Design review: a minibinder against bacterial phosphinothricin acetyltransferase

The binder covers a surface of phosphinothricin acetyltransferase made up of the enzyme's N-terminal strand, a neighbouring helix with its flanking loops, and part of a second helix.

Target sequence: MTARFEMRDARQDDGAALARIYNHYIRETVITFEVEELGDAEMSARVTKIQAAGLPWLVAERDGAVRGFAYAGPFRERAAYAHTLETSVYLDLAARGSGLGTALFAELFARLADLDQGHSPHAPVHALMGVIALPNDASVALHERFGMKHVGTFPEVGRKFDRWIDVGYWQATLD

Starting binder, 79 residues: SIEPGALKSEFQYDKDAKVKIEVGDKKIRIEIEERDKKGNETTFVIERENHLSKEEHMKKSEKFAKEFIEIMKADAKER

Computed backbone of the complex, before any changes:
């Protein structure tokens, strides 16, 4: 079996493909706490906002079709959090189990480690947070593979599909 | 070739992994070919914009590719 994935920065015309992938998680999973599906334009606006802040949004393609994405955004909005980002990765169902999540995170972490060496206007990054609805062994394994450590779990802080959901926090410090 | 005058590097990392890197004035392309123990072959092509000198970014790209291969090996063992 031979597979070829191309990873690149997101473009404005990716909105439909990103929304399609993300909306599956909105409808069918607790992996995102969003509950209303996004349109193509709203997804493109989110990509624009992240990239305008000087942060990476990465897309993986196979045979010209988008199969996954990863990005970093603000962990919290208040100004004192400016040096801490939250990392996110979402895969098309057909791409799960292929190592694509690890490949996307490898490139994402490389971009974030060198953020101040590029032309990014973003403040230096001190910490990365992975925020994981539990249980999710695959996501936990992914985050821990990149050296992130569990720092806490908030029991029953989320509610979706008429059930209470625990949220775990994994952290890496880059300094 | 991604650009005229791009720096190029190609090397076999081990028996199961090969790396090809091109660094141009504007773009960087890193291609990593891997074969797992089950015989599956996967190629990852990473494209970046270049913000550094060609020589400096070539060194960083080679380091990244070696680290990428090692973390993909760790991922494969856990699957």
């Amino acid at each position: 079996m031979t597979a070829r994935f191309e990873m690149r920065d997101a473009r404005q015309d990716d909105g439909a493909a990103l929304a399609r992938i993300y909306n599956h998680y909105i409808r069918e999973t607790v992996i995102t706490f969003e509950v209303e599906e996004l349109g193509d334009a709203e997804m493109s606006a989110r990509v624009t906002k992240i990239q305008a802040a000087g942060l990476p949004w990465l897309v993986a393609e196979r045979d010209g079709a988008v199969r996954g994405f990863a990005y970093a955004g603000p962990f919290r909005e208040r100004a004192a959090y400016a040096h801490t980002l939250e990392t996110s990765v979402y895969l098309d169902l057909a791409a799960r189990g292929s190592g694509l999540g690890t490949a996307l995170f490898a490139e994402l972490f490389a971009r974030l480690a060198d953020l101040d060496q590029g032309h990014s206007p973003h403040a230096p990054v001190h910490a990365l947070m992975g925020v994981i609805a539990l249980p999710n062994d695959a996501s936990v394994a992914l985050h821990e593979r990149f050296g992130m450590k569990h720092v806490g779990t908030f029991p029953e802080v989320g509610r979706k599909f008429d059930r209470w959901i625990d949220v775990g926090y994994w952290q890496a410090t880059l300094d | 070739s991604i650009e005229p005058g791009a720096l190029k590097s190609e090397f076999q990392y081990d028996k199961d992994a090969k790396v090809k890197i091109e660094v141009g004035d504007k773009k960087i392309r890193i291609e990593i070919e891997e074969r797992d123990k089950k015989g599956n072959e996967t190629t990852f092509v990473i494209e970046r914009e270049n913000h550094l000198s060609k020589e400096e970014h070539m060194k960083k790209s080679e380091k990244f590719a070696k680290e990428f291969i090692e973390i993909m090996k760790a991922d494969a063992k856990e699957r």

All structures and binding outcomes here come from computation, not from experiment. In the starting model, the binder's fourth strand pairs backbone to backbone with target M1, A3, F5 and M7, while its helix lies across the target's helices. Each step mutates the running best, initially this design, and mutations carry forward only when the result ranks higher.

The first step is I46R/F64N. Binder I46, on the pairing strand, rests against target M7 and E107, and F64, on the helix, covers target A106, E107 and A110. The variant is predicted to bind far worse. It cannot be placed reliably on the target, so its contacts are unknown. Putting charged and polar groups into a hydrophobic cluster is the likely cause, though either mutation could be responsible.

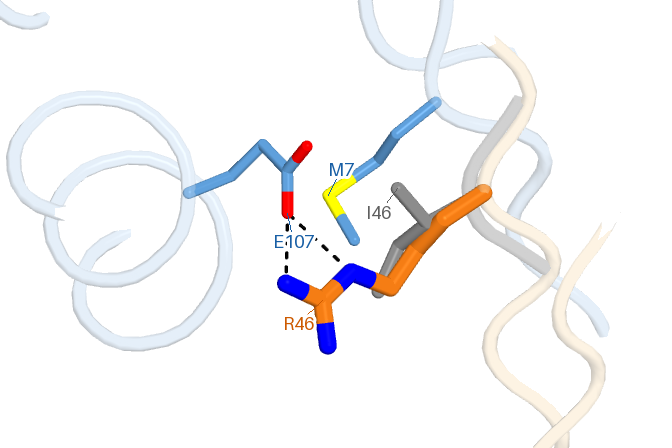
I46R beside target M7 and E107, with the old side chain gray, the new one orange and target residues blue. In every panel, a dashed line is a polar contact in that particular model; the text follows the consensus of the predictions, so the two can differ.

R48P replaces a strand arginine that forms a salt bridge with target E107 and sits near target R111. Predicted binding is much weaker. The proline touches target E107 and A110, but the bridge is gone, as is the backbone hydrogen bond from binder E47 to target M7. Proline lacks an amide hydrogen and restricts the backbone, so it probably disturbs strand pairing too.

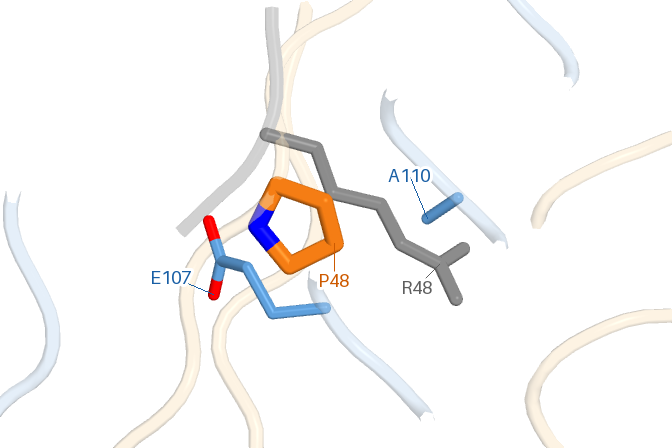
R48P with target E107 and A110, the old binder overlaid on the new pose.

In F44W/M72Q, the strand residue F44 starts against target F5, M7 and A103, and the helix residue M72 against target G99, T102 and A103. The pair ranks about level with the running best. W44 trades target M7 for G99 and L100, while Q72 leaves target A103 and hydrogen-bonds to the G99 backbone. Both mutations may be neutral, or one may offset the other.

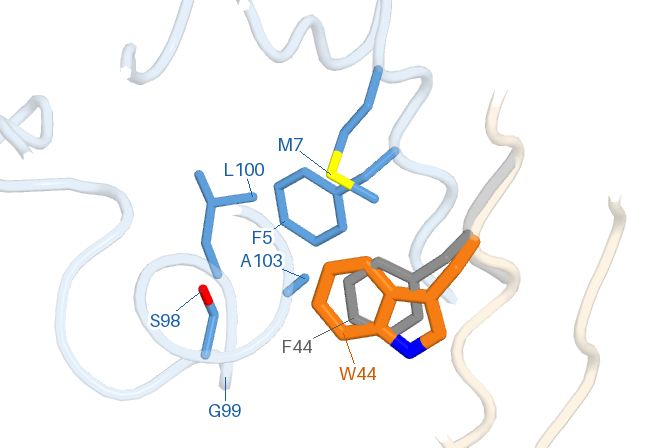
F44W among target F5, M7, S98, G99, L100 and A103.

Next comes T43Y/H51R. Binder T43 pairs with the backbone of target A3 and F5 and leans on R4, while H51, in a loop, meets target G118 and H119. This design is a far poorer predicted binder. Y43 keeps the pairing and adds target T2, but binder E31 loses its salt bridge to target R4, and R51 no longer reaches target H119. Crowding around R4 and the reduced loop contact are both plausible causes.

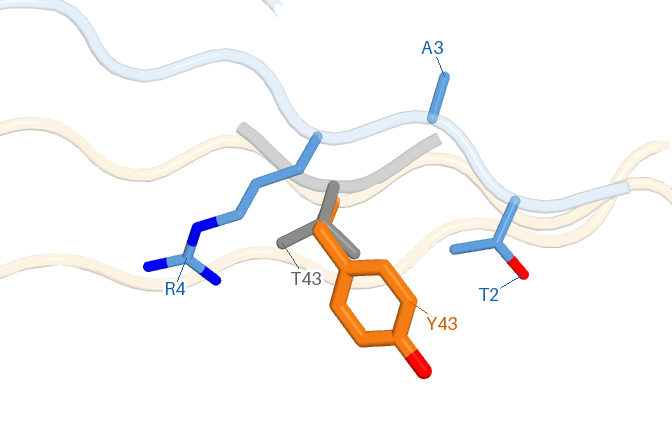
T43Y alongside target T2, A3 and R4.

F44V/R79E changes the phenylalanine lying against target F5, M7 and A103, along with the binder's terminal arginine, which hydrogen-bonds to the backbone of target G97. It ranks far lower. V44 only grazes target F5 and M7, and E79 has no lasting partner. Valine probably leaves a hydrophobic space underfilled, but its effect cannot be separated from the loss of the arginine.

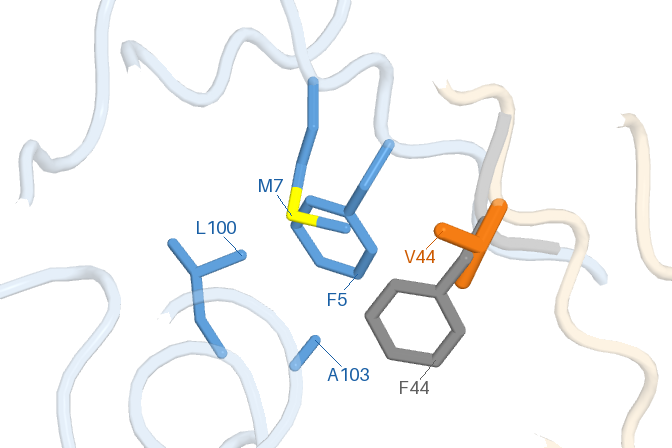
F44V with target F5, M7, L100 and A103.

E33T/E34M alters two glutamates on the binder's third strand, neither in sustained contact with the target. The variant is predicted to bind better and becomes the running best. T33 and M34 also stay clear of the target, so contacts do not explain the gain. Threonine's preference for strands, or the reduced negative charge, might help indirectly.

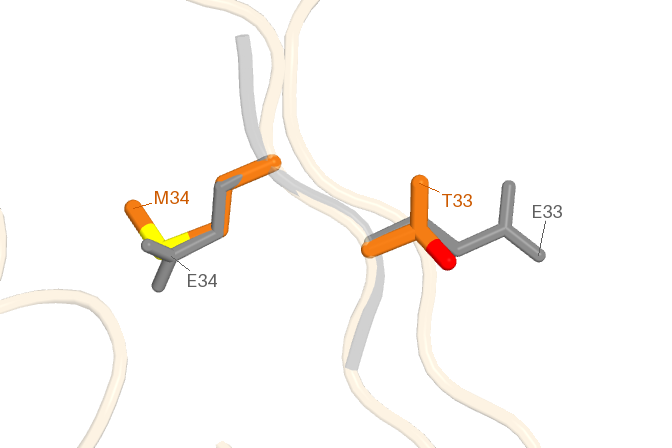
E33T and E34M, with no target residue near enough to be drawn.

H51N changes the loop histidine, which in the running best touches and hydrogen-bonds to target H119. Predicted binding is essentially unchanged. The asparagine instead touches target G118 and bonds to the Q117 backbone, apparently an even exchange of polar contacts.

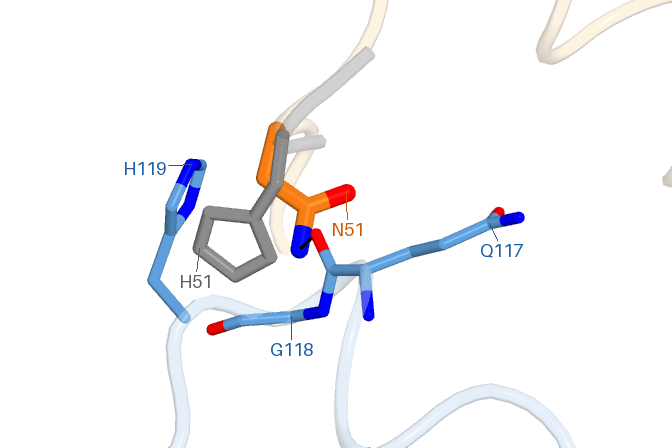
H51N near target Q117, G118 and H119.

F64W/D75Q acts on the binder's helix, where F64 covers target A106, E107 and A110, and D75 makes a hydrogen bond to target T102 and a salt bridge to R145. The result is predicted to bind more weakly. W64 reaches the same residues as the smaller ring, while Q75 still touches target R145 but makes neither polar interaction. Those losses may account for the drop, although the tryptophan could also fit less well.

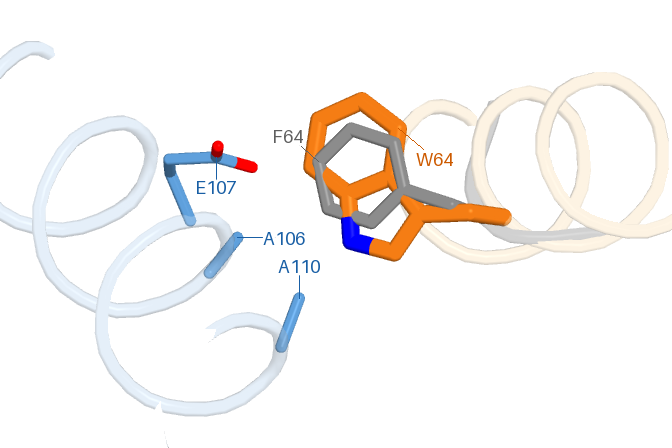
F64W over target A106, E107 and A110.

L52T replaces a loop leucine that lies against target Q117. It ranks higher and joins E33T/E34M in the running best. The threonine only brushes Q117, so added contact is not the explanation. A smaller, more polar residue may simply suit this binder loop better.

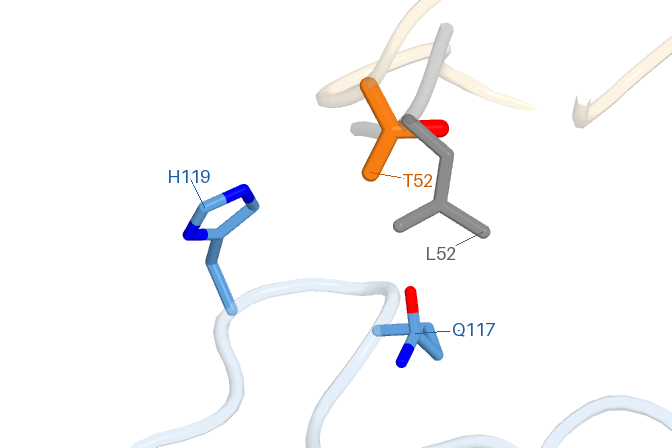
L52T beside target Q117 and H119.

The following step is H51Y/E78V. Binder H51 now sits against target G118 and H119, with a backbone hydrogen bond to the latter, and E78, near the helix end, forms a salt bridge with target R145. The ranking hardly moves. Y51 keeps both neighbours without the hydrogen bond, and V78 scarcely reaches R145. This bridge seems dispensable, unless the tyrosine compensates for it.

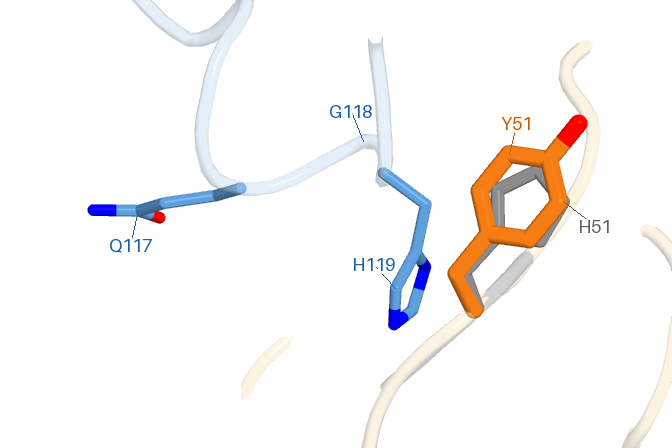
H51Y with target Q117, G118 and H119.

R48L exchanges the strand arginine that pairs with target E107 and lies close to the like charge of target R111. It is predicted to bind worse. Leucine makes nonpolar contact with target M7 and E107 and removes the possible repulsion, but cannot form the salt bridge. Since proline also loses that bridge and ranks lower, the charge pair appears to be worth more than the added packing.

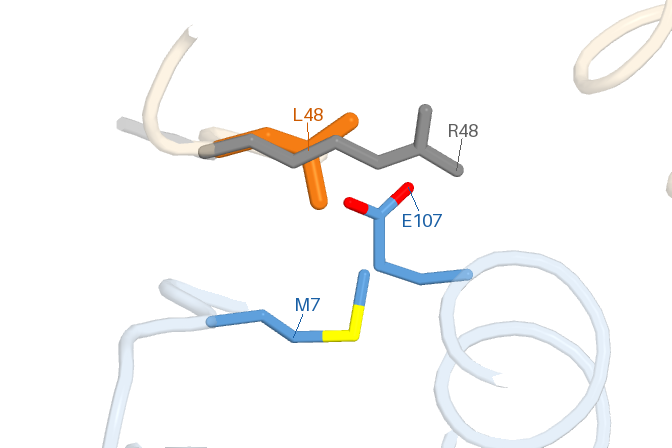
R48L with target M7 and E107, the old binder superimposed on the new pose.

A74W/D75W puts two large rings on the binder's helix. A74 makes only glancing contact with target R145, while D75 bonds to target T102 and R145. Predicted binding stays about the same. W74 spreads over target A141, L142 and R145, and W75 over target G97, S98, G99 and T102. The broader coverage may just repay the loss of the aspartate's bonds and of the hydrogen bond from binder R79 to target G97.

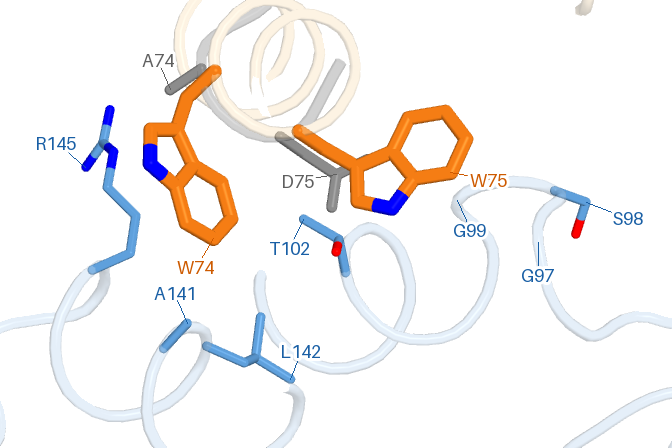
D75W and A74W amid target G97, S98, G99, T102, A141, L142 and R145.

N40M/A74E pairs a change at the start of the pairing strand, where N40 touches target M1, with another at the alanine that skims target R145. The design ranks much as the running best does. M40 extends to target T2, and E74 remains at the fringe of R145 without forming a salt bridge. Both positions may be too peripheral for these changes to matter.

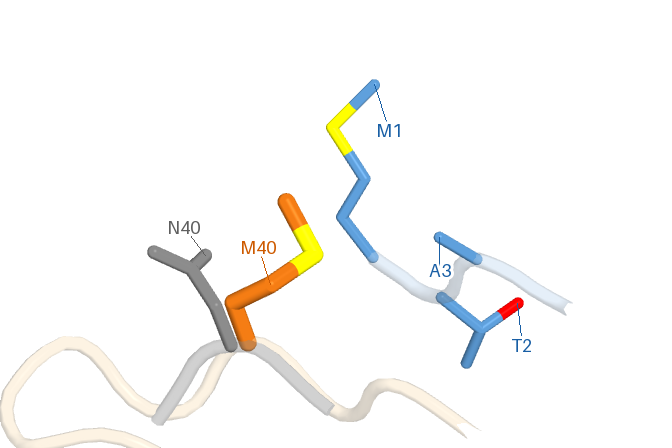
N40M next to target M1, T2 and A3.

T43S removes a methyl group from the strand residue that pairs with target A3 and F5 and leans on R4. The variant is predicted to bind about equally well. Serine preserves all of these contacts, which suggests that the methyl contributes little.

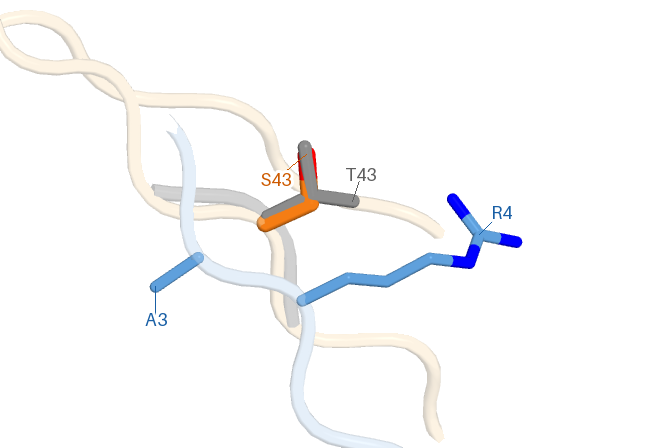
T43S beside target A3 and R4.

F44W/E47Y changes two residues of the pairing strand. In the running best, F44 touches target F5 and A103, while E47 makes backbone hydrogen bonds to target M7 and R111 and holds its negative charge near target E6. The pair is predicted to bind more tightly, and both mutations are kept. W44 adds target L100, and Y47 retains the backbone bonds while lying against target E6 and R8. Replacing a repulsion with aromatic packing is a plausible reason. The earlier level result with F44W fits that reading, but it included M72Q, so neither mutation can take sole credit.

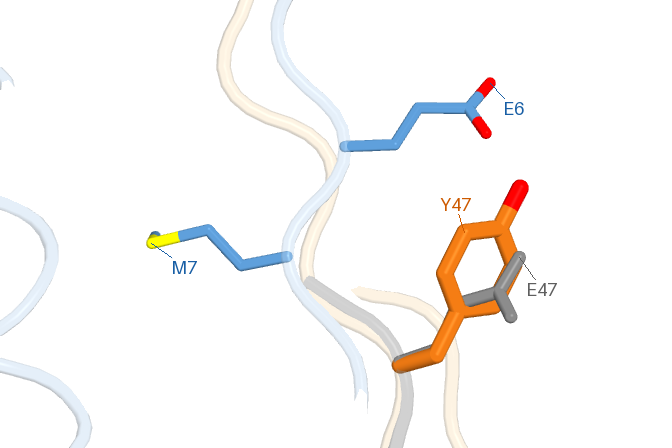
E47Y alongside target E6 and M7.

N40L/T43E replaces the asparagine touching target M1 and the threonine beside target A3, R4 and F5. Predicted binding shows no clear change. L40 makes little contact with M1. E43 keeps the backbone pairing, reaches target T2 and forms a salt bridge with R4, but binder E31 loses its own bridge to that arginine, so one charge pair seems merely to replace another.

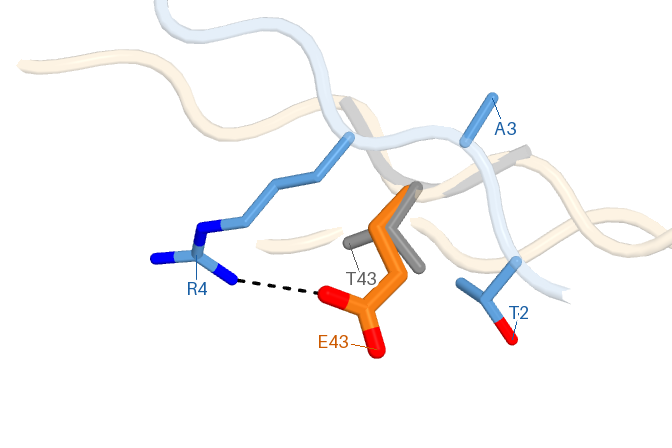
T43E with target T2, A3 and R4.

The best design overall carries E33T/E34M/F44W/E47Y/L52T. It ranks far higher than the start, and its interface is predicted with confidence.

Final sequence: SIEPGALKSEFQYDKDAKVKIEVGDKKIRIEITMRDKKGNETTWVIYRENHTSKEEHMKKSEKFAKEFIEIMKADAKER

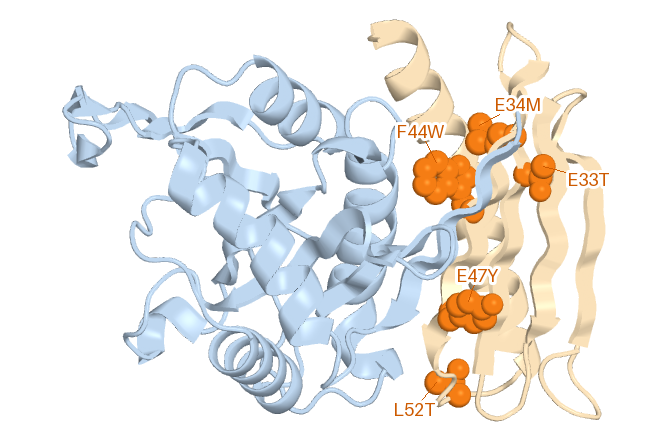
The whole final complex, with the target pale blue, the binder pale orange and side chains that differ from the start as orange spheres.

Against this target, the predictions favor a binder strand, here positions 41 to 47, that pairs without interruption with the target backbone from M1 to M7. They favor a large aromatic at binder position 44, facing target F5, L100 and A103, and the best combination joins tryptophan there with tyrosine in place of the acid at 47, beside target E6. Hydrophobic binder residues I46 and F64 cover the patch around target M7, A106, E107 and A110. Binder F68, I71 and M72 extend that surface in the model, though none is tested alone.

Among polar contacts, the predictions favor arginine at binder position 48, opposite target E107. With less certainty, they support keeping binder D75 against target T102 and R145, and an acidic partner for target R4. Away from the main contacts, they prefer threonine at binder position 52 and the T33/M34 pair, for reasons the interface does not reveal.

The clearest thing to avoid is proline or leucine at binder position 48. Paired mutations also caution against polar residues at 46 and 64, a small side chain at 44 with an acid at 79, and tyrosine at 43 with arginine at 51. Extra bulk at the rim, at binder positions 40, 74 and 75, can touch more of the target but brings no predicted gain in the combinations tried.